Researcher: The target is a STAS/SEC14 domain-containing protein from a Bacteroidales bacterium.

Target sequence: METIFENDVAKLTYEEELKVLTITWTNKKMTFEEYQMPFKLALEFMTKKPVINYISDIRNQGIVSPDYRKWLQETALPEAAKAGLKRVVGVASVNVFKQYYINNVFQSAKKFGIPFKMFNNIEDAKKWFREFEK

Starting minibinder: SKEEVRRNKKEITRLQFDNLELTEELDEDETTALSDKARAVLKDPSLSLAEKVRRLRKLRDDARVVVAAKRRERGLPPPN

Predicted structure:
Amino acid sequence: METIFENDVAKLTYEEELKVLTITWTNKKMTFEEYQMPFKLALEFMTKKPVINYISDIRNQGIVSPDYRKWLQETALPEAAKAGLKRVVGVASVNVFKQYYINNVFQSAKKFGIPFKMFNNIEDAKKWFREFEK
Amino acid sequence: SKEEVRRNKKEITRLQFDNLELTEELDEDETTALSDKARAVLKDPSLSLAEKVRRLRKLRDDARVVVAAKRRERGLPPPN
Repeated sequence: METIFENDVAKLTYEEELKVLTITWTNKKMTFEEYQMPFKLALEFMTKKPVINYISDIRNQGIVSPDYRKWLQETALPEAAKAGLKRVVGVASVNVFKQYYINNVFQSAKKFGIPFKMFNNIEDAKKWFREFEK
Repeated sequence: SKEEVRRNKKEITRLQFDNLELTEELDEDETTALSDKARAVLKDPSLSLAEKVRRLRKLRDDARVVVAAKRRERGLPPPN
């Protein structure tokens, strides 16, 4: 596991075995630039290493502004799709409101042919990614 | 009507996000209880969309009372 970036808002890690980038969000309120930074670094990293799987770990994250979510949906996600992203996972608590929220954020991935699935832990997310290795 | 259905669906979404914000100030047991009640409402096929709205709103209002009490203990204004 390689840590690409970490601050008080987010941690971006890469695992080569599954070609997965993970952003782990904290509970800190963030600016738009702070929200964008791990995604921009992830996109830059995708030019250097094979990445086909993404995990958004929002177990600690609060709601961000609609403008932040819109930028993700309209800019970052399409760019990741062009760069070869194949699957997106949201890791959220069993809290029905959090699950509804992350589903709302990532349903747009479907229009790029990228399935989205929710889990409440990292290991089940990785198990799902392994199903595509055969 | 189609307009009424669209309005109720938008309201359900708004109430879901309102409740999510409130859970950020609730402890784990309180959050689980609220989530379980909301899930039961959302999955109940016997409830109309309008009835789901009313029940989710009541859950939100009840959670706001709990959050207001917690904020009062900290000297903070109640939630809007």

Modeller: All structures and outcomes here are computed rather than measured, with each change judged by how the predicted complex scores.

Researcher: The first step is F17→Q + T31→V + L34→K. In the binder's first helix, F17 rests against the target's Y100, Y101 and N104. In its second, L34 touches target F97 and T31 grazes N95. What happens?

Modeller: The variant scores far below the starting design, which remains the template, the best design so far. No reliable binding arrangement emerges. Replacing two hydrophobic side chains with polar ones beside aromatic rings is probably costly, though the three changes cannot be separated.

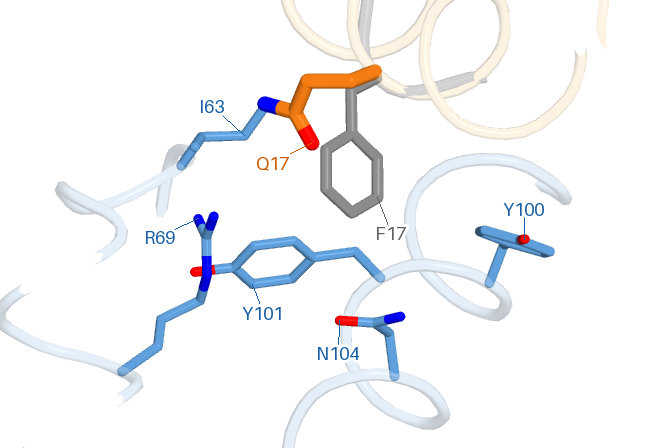
F17→Q overlaid on the earlier pose near target I63, R69, Y100, Y101 and N104, with the old side chain gray, the new one orange and target residues blue. Throughout, dashed lines are the polar contacts of just the one model drawn; the description keeps to bonds found in a majority of the models.

Researcher: What about E24→Q? This glutamate in the first helix hydrogen-bonds to the backbone of target I63.

Modeller: It scores below the template, and the binder's placement becomes uncertain. Glutamine has nearly the same shape, so the negative charge may matter, perhaps as a stronger acceptor for a backbone NH.

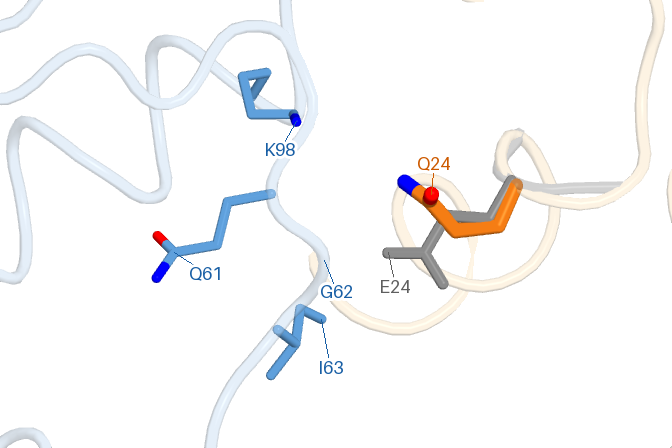
E24→Q overlaid on the earlier pose, beside target Q61, G62, I63 and K98.

Researcher: Next is Q16→M + T23→Q + L42→Y. Binder Q16 lies against target F97 and Y100, T23 hydrogen-bonds to N95 and touches F97, and L42 in the second helix just brushes V96.

Modeller: Together they score far below the template. With no dependable structure, I cannot assign blame. Tyrosine may be too bulky at 42, but either partner change could be responsible.

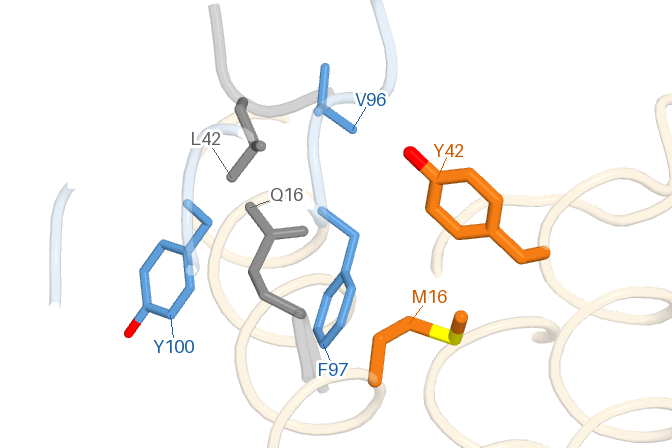
Q16→M and L42→Y with target V96, F97 and Y100.

Researcher: And T13→Y? This first-helix threonine both touches target Y100 and hydrogen-bonds to it.

Modeller: That scores below the template, without a trustworthy pose. Tyrosine keeps a hydroxyl but holds it much farther from the helix, so it probably cannot reproduce threonine's short-range bond.

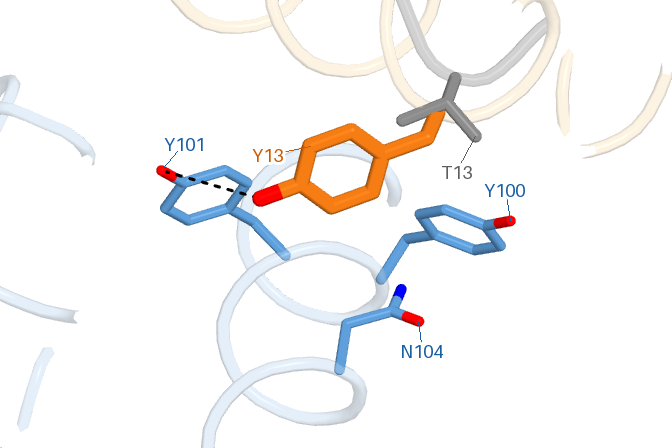
T13→Y near target Y100, Y101 and N104.

Researcher: How does E24→T fare, at the residue that bonds to the target's I63 backbone?

Modeller: It scores far below the template, a bigger drop than with glutamine, and again the placement is unreliable. Threonine gives up length as well as charge, which suggests that reaching this target loop takes both.

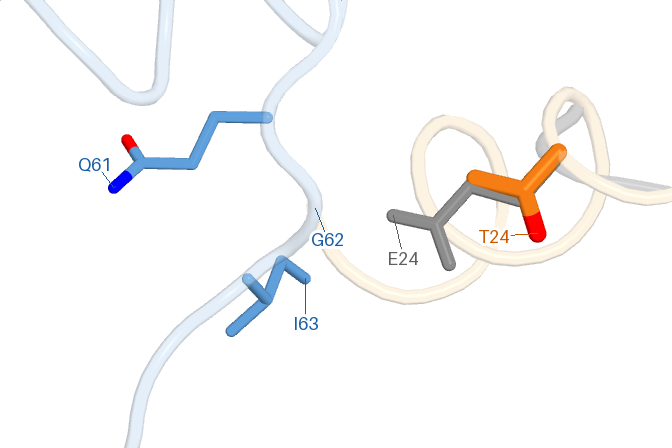
E24→T overlaid on the earlier pose, beside target Q61, G62 and I63.

Researcher: Consider N19→T + L26→M + A68→Q. Binder N19, in the first helix, touches target F97. Neither L26 in a loop nor A68 in the third helix has a lasting target contact.

Modeller: This scores above the template and replaces it, so all three carry forward. T19 still touches F97, while M26 and Q68 stay clear of the target. Threonine's methyl group might suit the ring, or the others might help the binder's fold, but the contacts don't explain the gain.

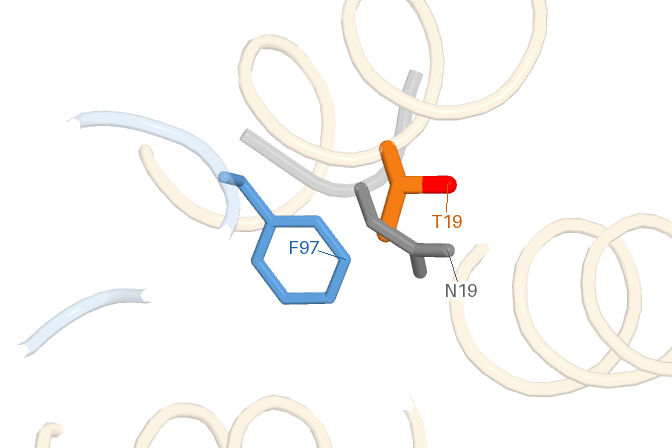
N19→T beside target F97.

Researcher: Now E24→Q + L34→K + L42→V. The old residues bond to the target's I63 backbone, lean on F97 and skim V96, respectively.

Modeller: The combination scores far below the template and yields no credible arrangement. E24→Q was already unfavorable alone. Lysine beside F97 may add to the cost, though it is not isolated from the valine.

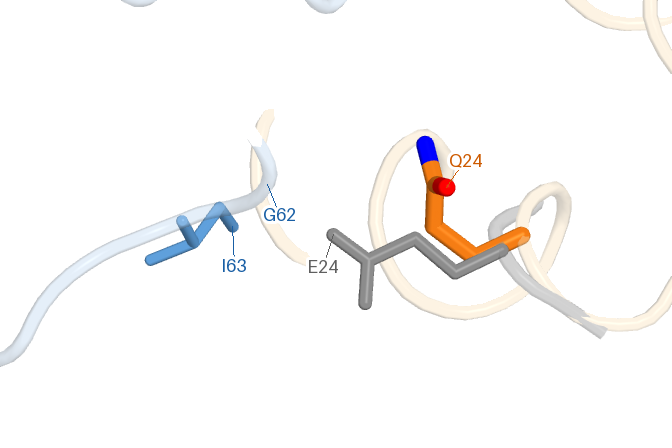
E24→Q overlaid on the earlier pose, next to target G62 and I63.

Researcher: What does Q16→R do, where the glutamine sits against target F97 and Y100?

Modeller: It scores far below the template. R16 keeps Y100 but leaves F97, and binder R39 loses target V96. New contacts from binder F17 to Y100 and from T31 to N95 don't compensate. A charged tip probably suits this hydrophobic patch poorly.

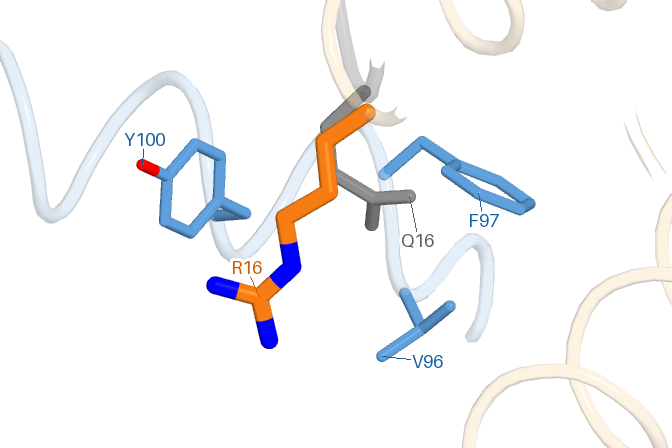
Q16→R with target V96, F97 and Y100.

Researcher: Take S35→F. This serine in the second helix hydrogen-bonds to the backbone of target V96.

Modeller: The result scores far below the template, with the binder's position unresolved. Phenylalanine's side chain cannot make that bond, and its ring likely crowds a spot where the two chains come close.

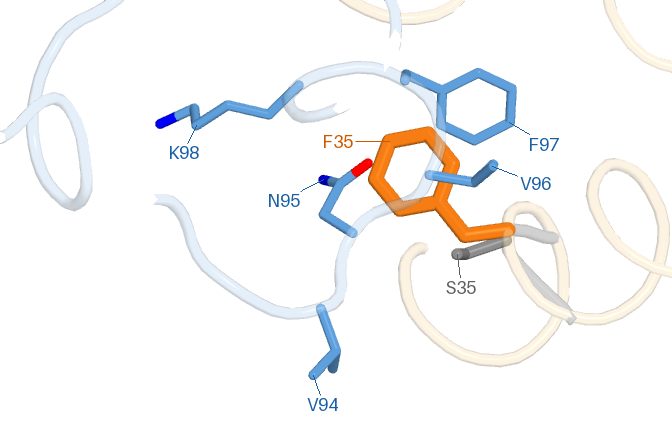
S35→F overlaid on the earlier pose, near target V94, N95, V96, F97 and K98.

Researcher: What about Q16→M by itself, replacing the glutamine against target F97 and Y100?

Modeller: It scores above the template and is carried forward. M16 keeps both rings and adds target V96, while binder F17 picks up Y100. Methionine is about as long as glutamine but nonpolar, so it plausibly fills this patch without burying an amide. Its earlier appearance in a losing combination said little about its own effect.

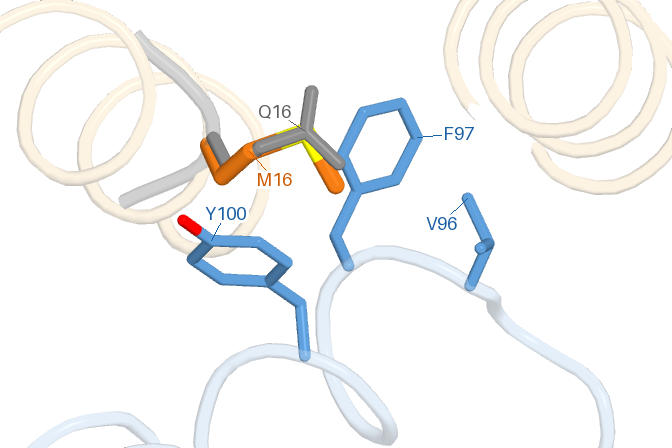
Q16→M among target V96, F97 and Y100.

Researcher: Then comes T23→Q + A38→G. In the current template, both T23 and the second helix's A38 touch target F97.

Modeller: The pair scores above the template and becomes the new one. Q23 stays on F97 and hydrogen-bonds to N95, a bond threonine had at the start but no longer made. G38 only grazes V96 and F97. Binder E24 gains a salt bridge to target K29, and S35 now touches N95. Glutamine's reach may help, or losing alanine's methyl may let the helices settle closer; neither is isolated.

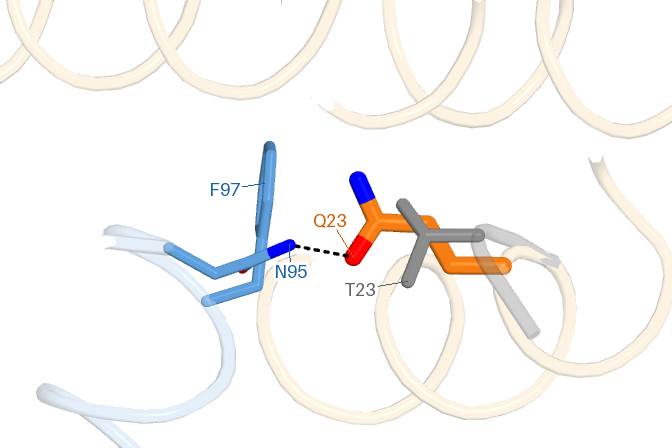
T23→Q beside target N95 and F97.

Researcher: Next, I12→F + F17→R + L34→I. Binder I12, in the first helix, touches target Y100. F17 now spans I63, R69, Y100, Y101 and N104, and L34 meets F97.

Modeller: This scores far below the template. F12 and I34 keep their partners, but R17 merely brushes I63. Binder M16 loses V96, although L20 gains I63. Losing the broad aromatic contact at 17, with a positive charge placed near target R69, is the likeliest cause, though the changes come together.

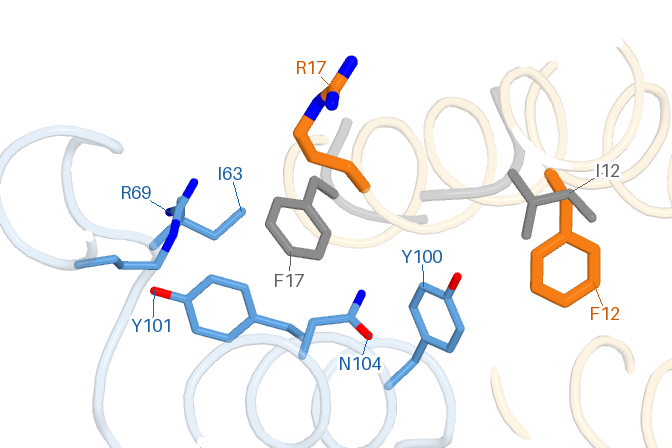
F17→R and I12→F with target I63, R69, Y100, Y101 and N104.

Researcher: How about M16→F, where methionine touches target V96, F97 and Y100?

Modeller: It scores below the template. F16 touches the same residues, so the contacts don't account for the drop. Given glutamine and arginine as well, I infer that the site favors a nonpolar side chain that can also flex to fit.

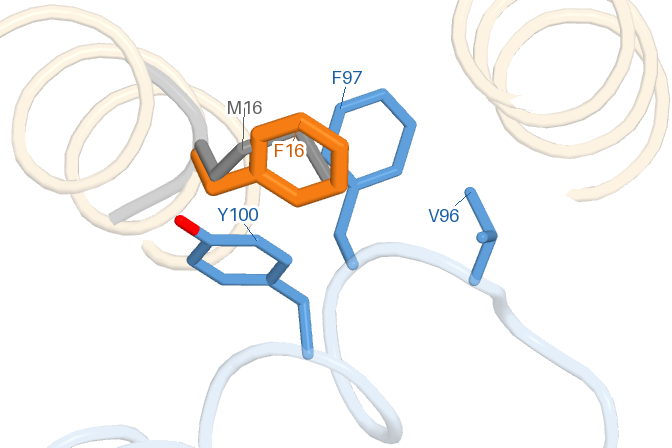
M16→F among target V96, F97 and Y100.

Researcher: And Q23→K? The glutamine hydrogen-bonds to target N95 and lies against F97.

Modeller: Lysine scores far below the template. It still touches N95 but loses the bond and the F97 contact. The salt bridge from binder E24 to target K29 disappears, as does S35's contact with N95. A neutral amide, able to donate and accept hydrogen bonds, seems to suit this spot better than a positive charge.

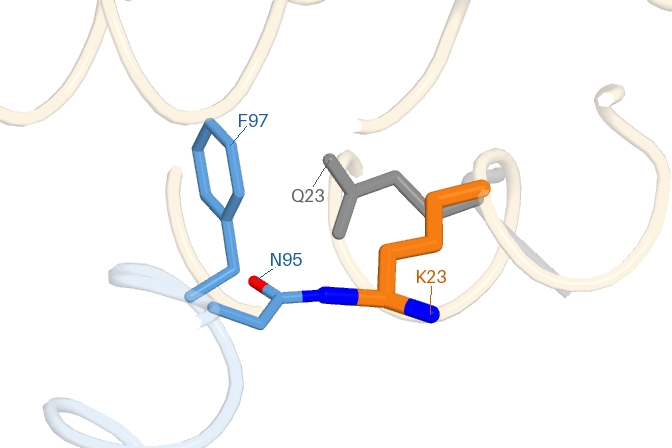
Q23→K beside target N95 and F97.

Researcher: What of T32→N, at a second-helix position with no regular target contact?

Modeller: It scores about level with the template, which stays as it is. N32 makes no lasting contact either, as might be expected of a small polar swap outside the interface.

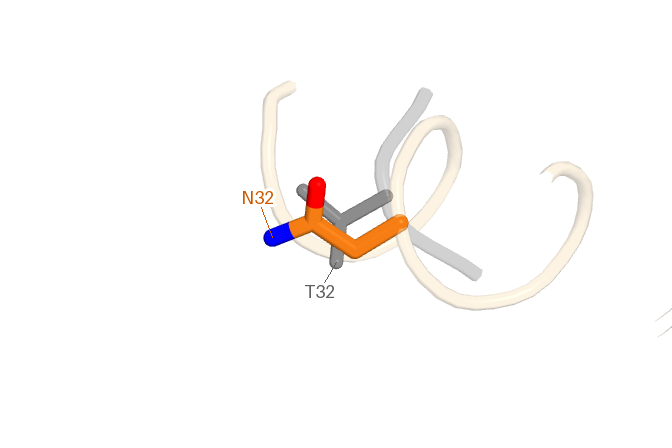
T32→N, with no target residue close enough to be drawn.

Researcher: Now I12→M + S35→E. Binder I12 touches target Y100, while S35 touches N95 and bonds to the V96 backbone.

Modeller: These score below the template. M12 keeps Y100. E35 touches N95 and F97 and bonds to N95, but the V96 backbone bond is gone. Binder M16 and R39 also lose V96, and E24 loses its bond to I63. The longer side chain at 35 may shift the whole binder, though M12 could contribute.

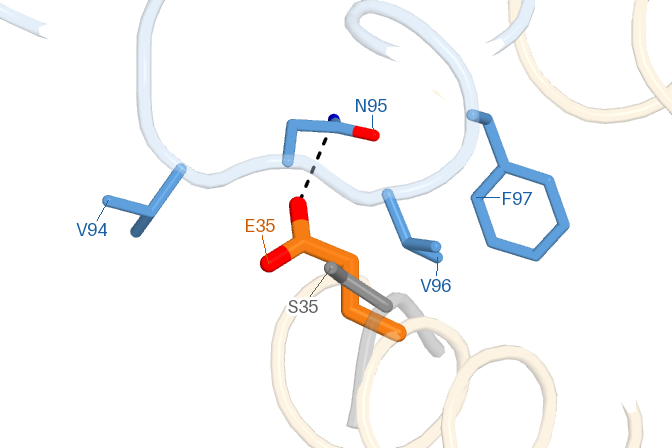
S35→E near target V94, N95, V96 and F97.

Researcher: What happens with L20→W? This first-helix leucine sits against target F97, K98 and Y101.

Modeller: It scores below the template. W20 keeps those partners and reaches G62 and I63, but binder F17 loses Y100. The large ring may displace its neighbor, so touching more of the target need not mean a better fit.

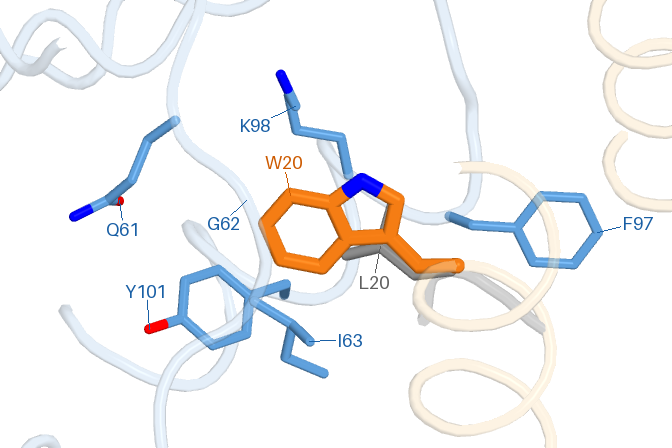
L20→W with target Q61, G62, I63, F97, K98 and Y101.

Researcher: And T13→D + L20→A? T13 touches and bonds to target Y100, and L20 lies on F97, K98 and Y101.

Modeller: That pairing scores far below the template. D13 preserves both interactions with Y100. A20 touches I63 and F97 but not K98 or Y101. Binder I12 also loses Y100, and F17 loses I63 and R69. Alanine probably leaves a gap in the middle of the interface, although aspartate's charge may have its own cost.

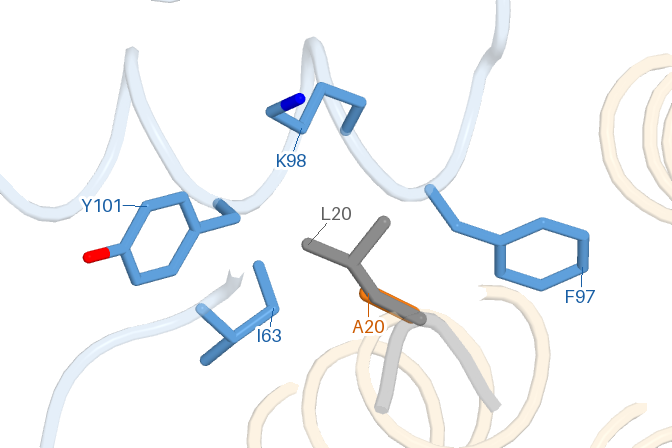
L20→A with target I63, F97, K98 and Y101.

Researcher: How about T13→F + L34→W + S35→Q? T13 bonds to target Y100, L34 rests on F97, and S35 touches N95 and bonds to the V96 backbone.

Modeller: The variant scores far below the template. F13 spreads over Y100, Y101 and N104 without a hydrogen bond, W34 hardly reaches F97, and Q35 keeps only the N95 contact. Binder L42 gains Y100, but M16 loses V96, and F17 loses Y100 and N104. The larger residues seem to sacrifice specific bonds and crowd out F17, with no single change identifiable as the cause.

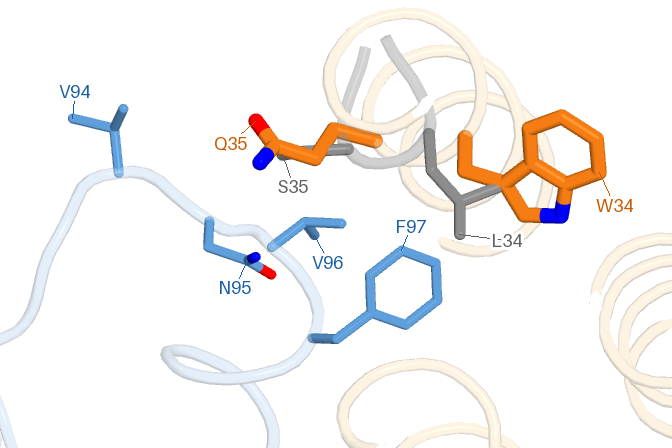
S35→Q and L34→W near target V94, N95, V96 and F97.

Researcher: Which design is best overall?

Modeller: The template carrying Q16→M + N19→T + T23→Q + L26→M + A38→G + A68→Q. It scores far above the start, and its interface is predicted with confidence.

Final sequence: SKEEVRRNKKEITRLMFDTLELQEEMDEDETTALSDKGRAVLKDPSLSLAEKVRRLRKLRDDARVVVQAKRRERGLPPPN

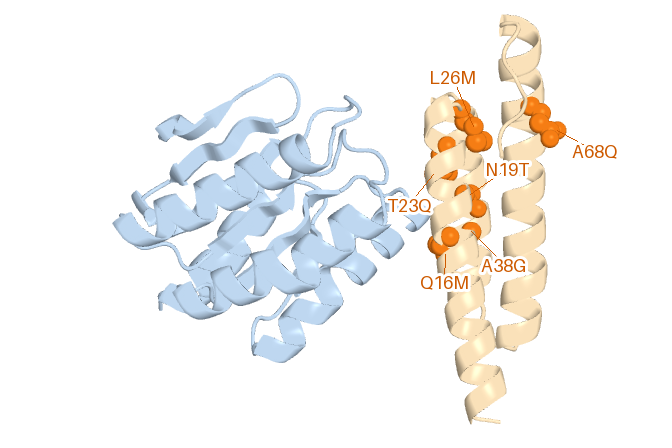
The whole final complex, with the target pale blue, the binder pale orange and side chains that differ from the start as orange spheres.

Researcher: So what does this target want from a binder?

Modeller: The predictions favor a close hydrophobic fit around the target's V96, F97, Y100 and Y101. On the binder, that means flexible methionine at 16, mid-sized leucine at 20 and, on evidence from combined changes, phenylalanine at 17 and leucine at 34. I12 and T19 add contacts with the target's rings.

Around that core, they favor polar groups with the right reach: threonine at 13 for target Y100, glutamine at 23 for N95, glutamate at 24 for K29 and the I63 backbone, and small serine at 35 for the V96 backbone. Binder R39, never varied, bonds to the V94 backbone.

They disfavor positive charge at 16 and 23, replacing the glutamate at 24 with a neutral residue, and aromatic rings at 13, 16, 20 or 35. Extra contacts are not expected to help when they displace those already there.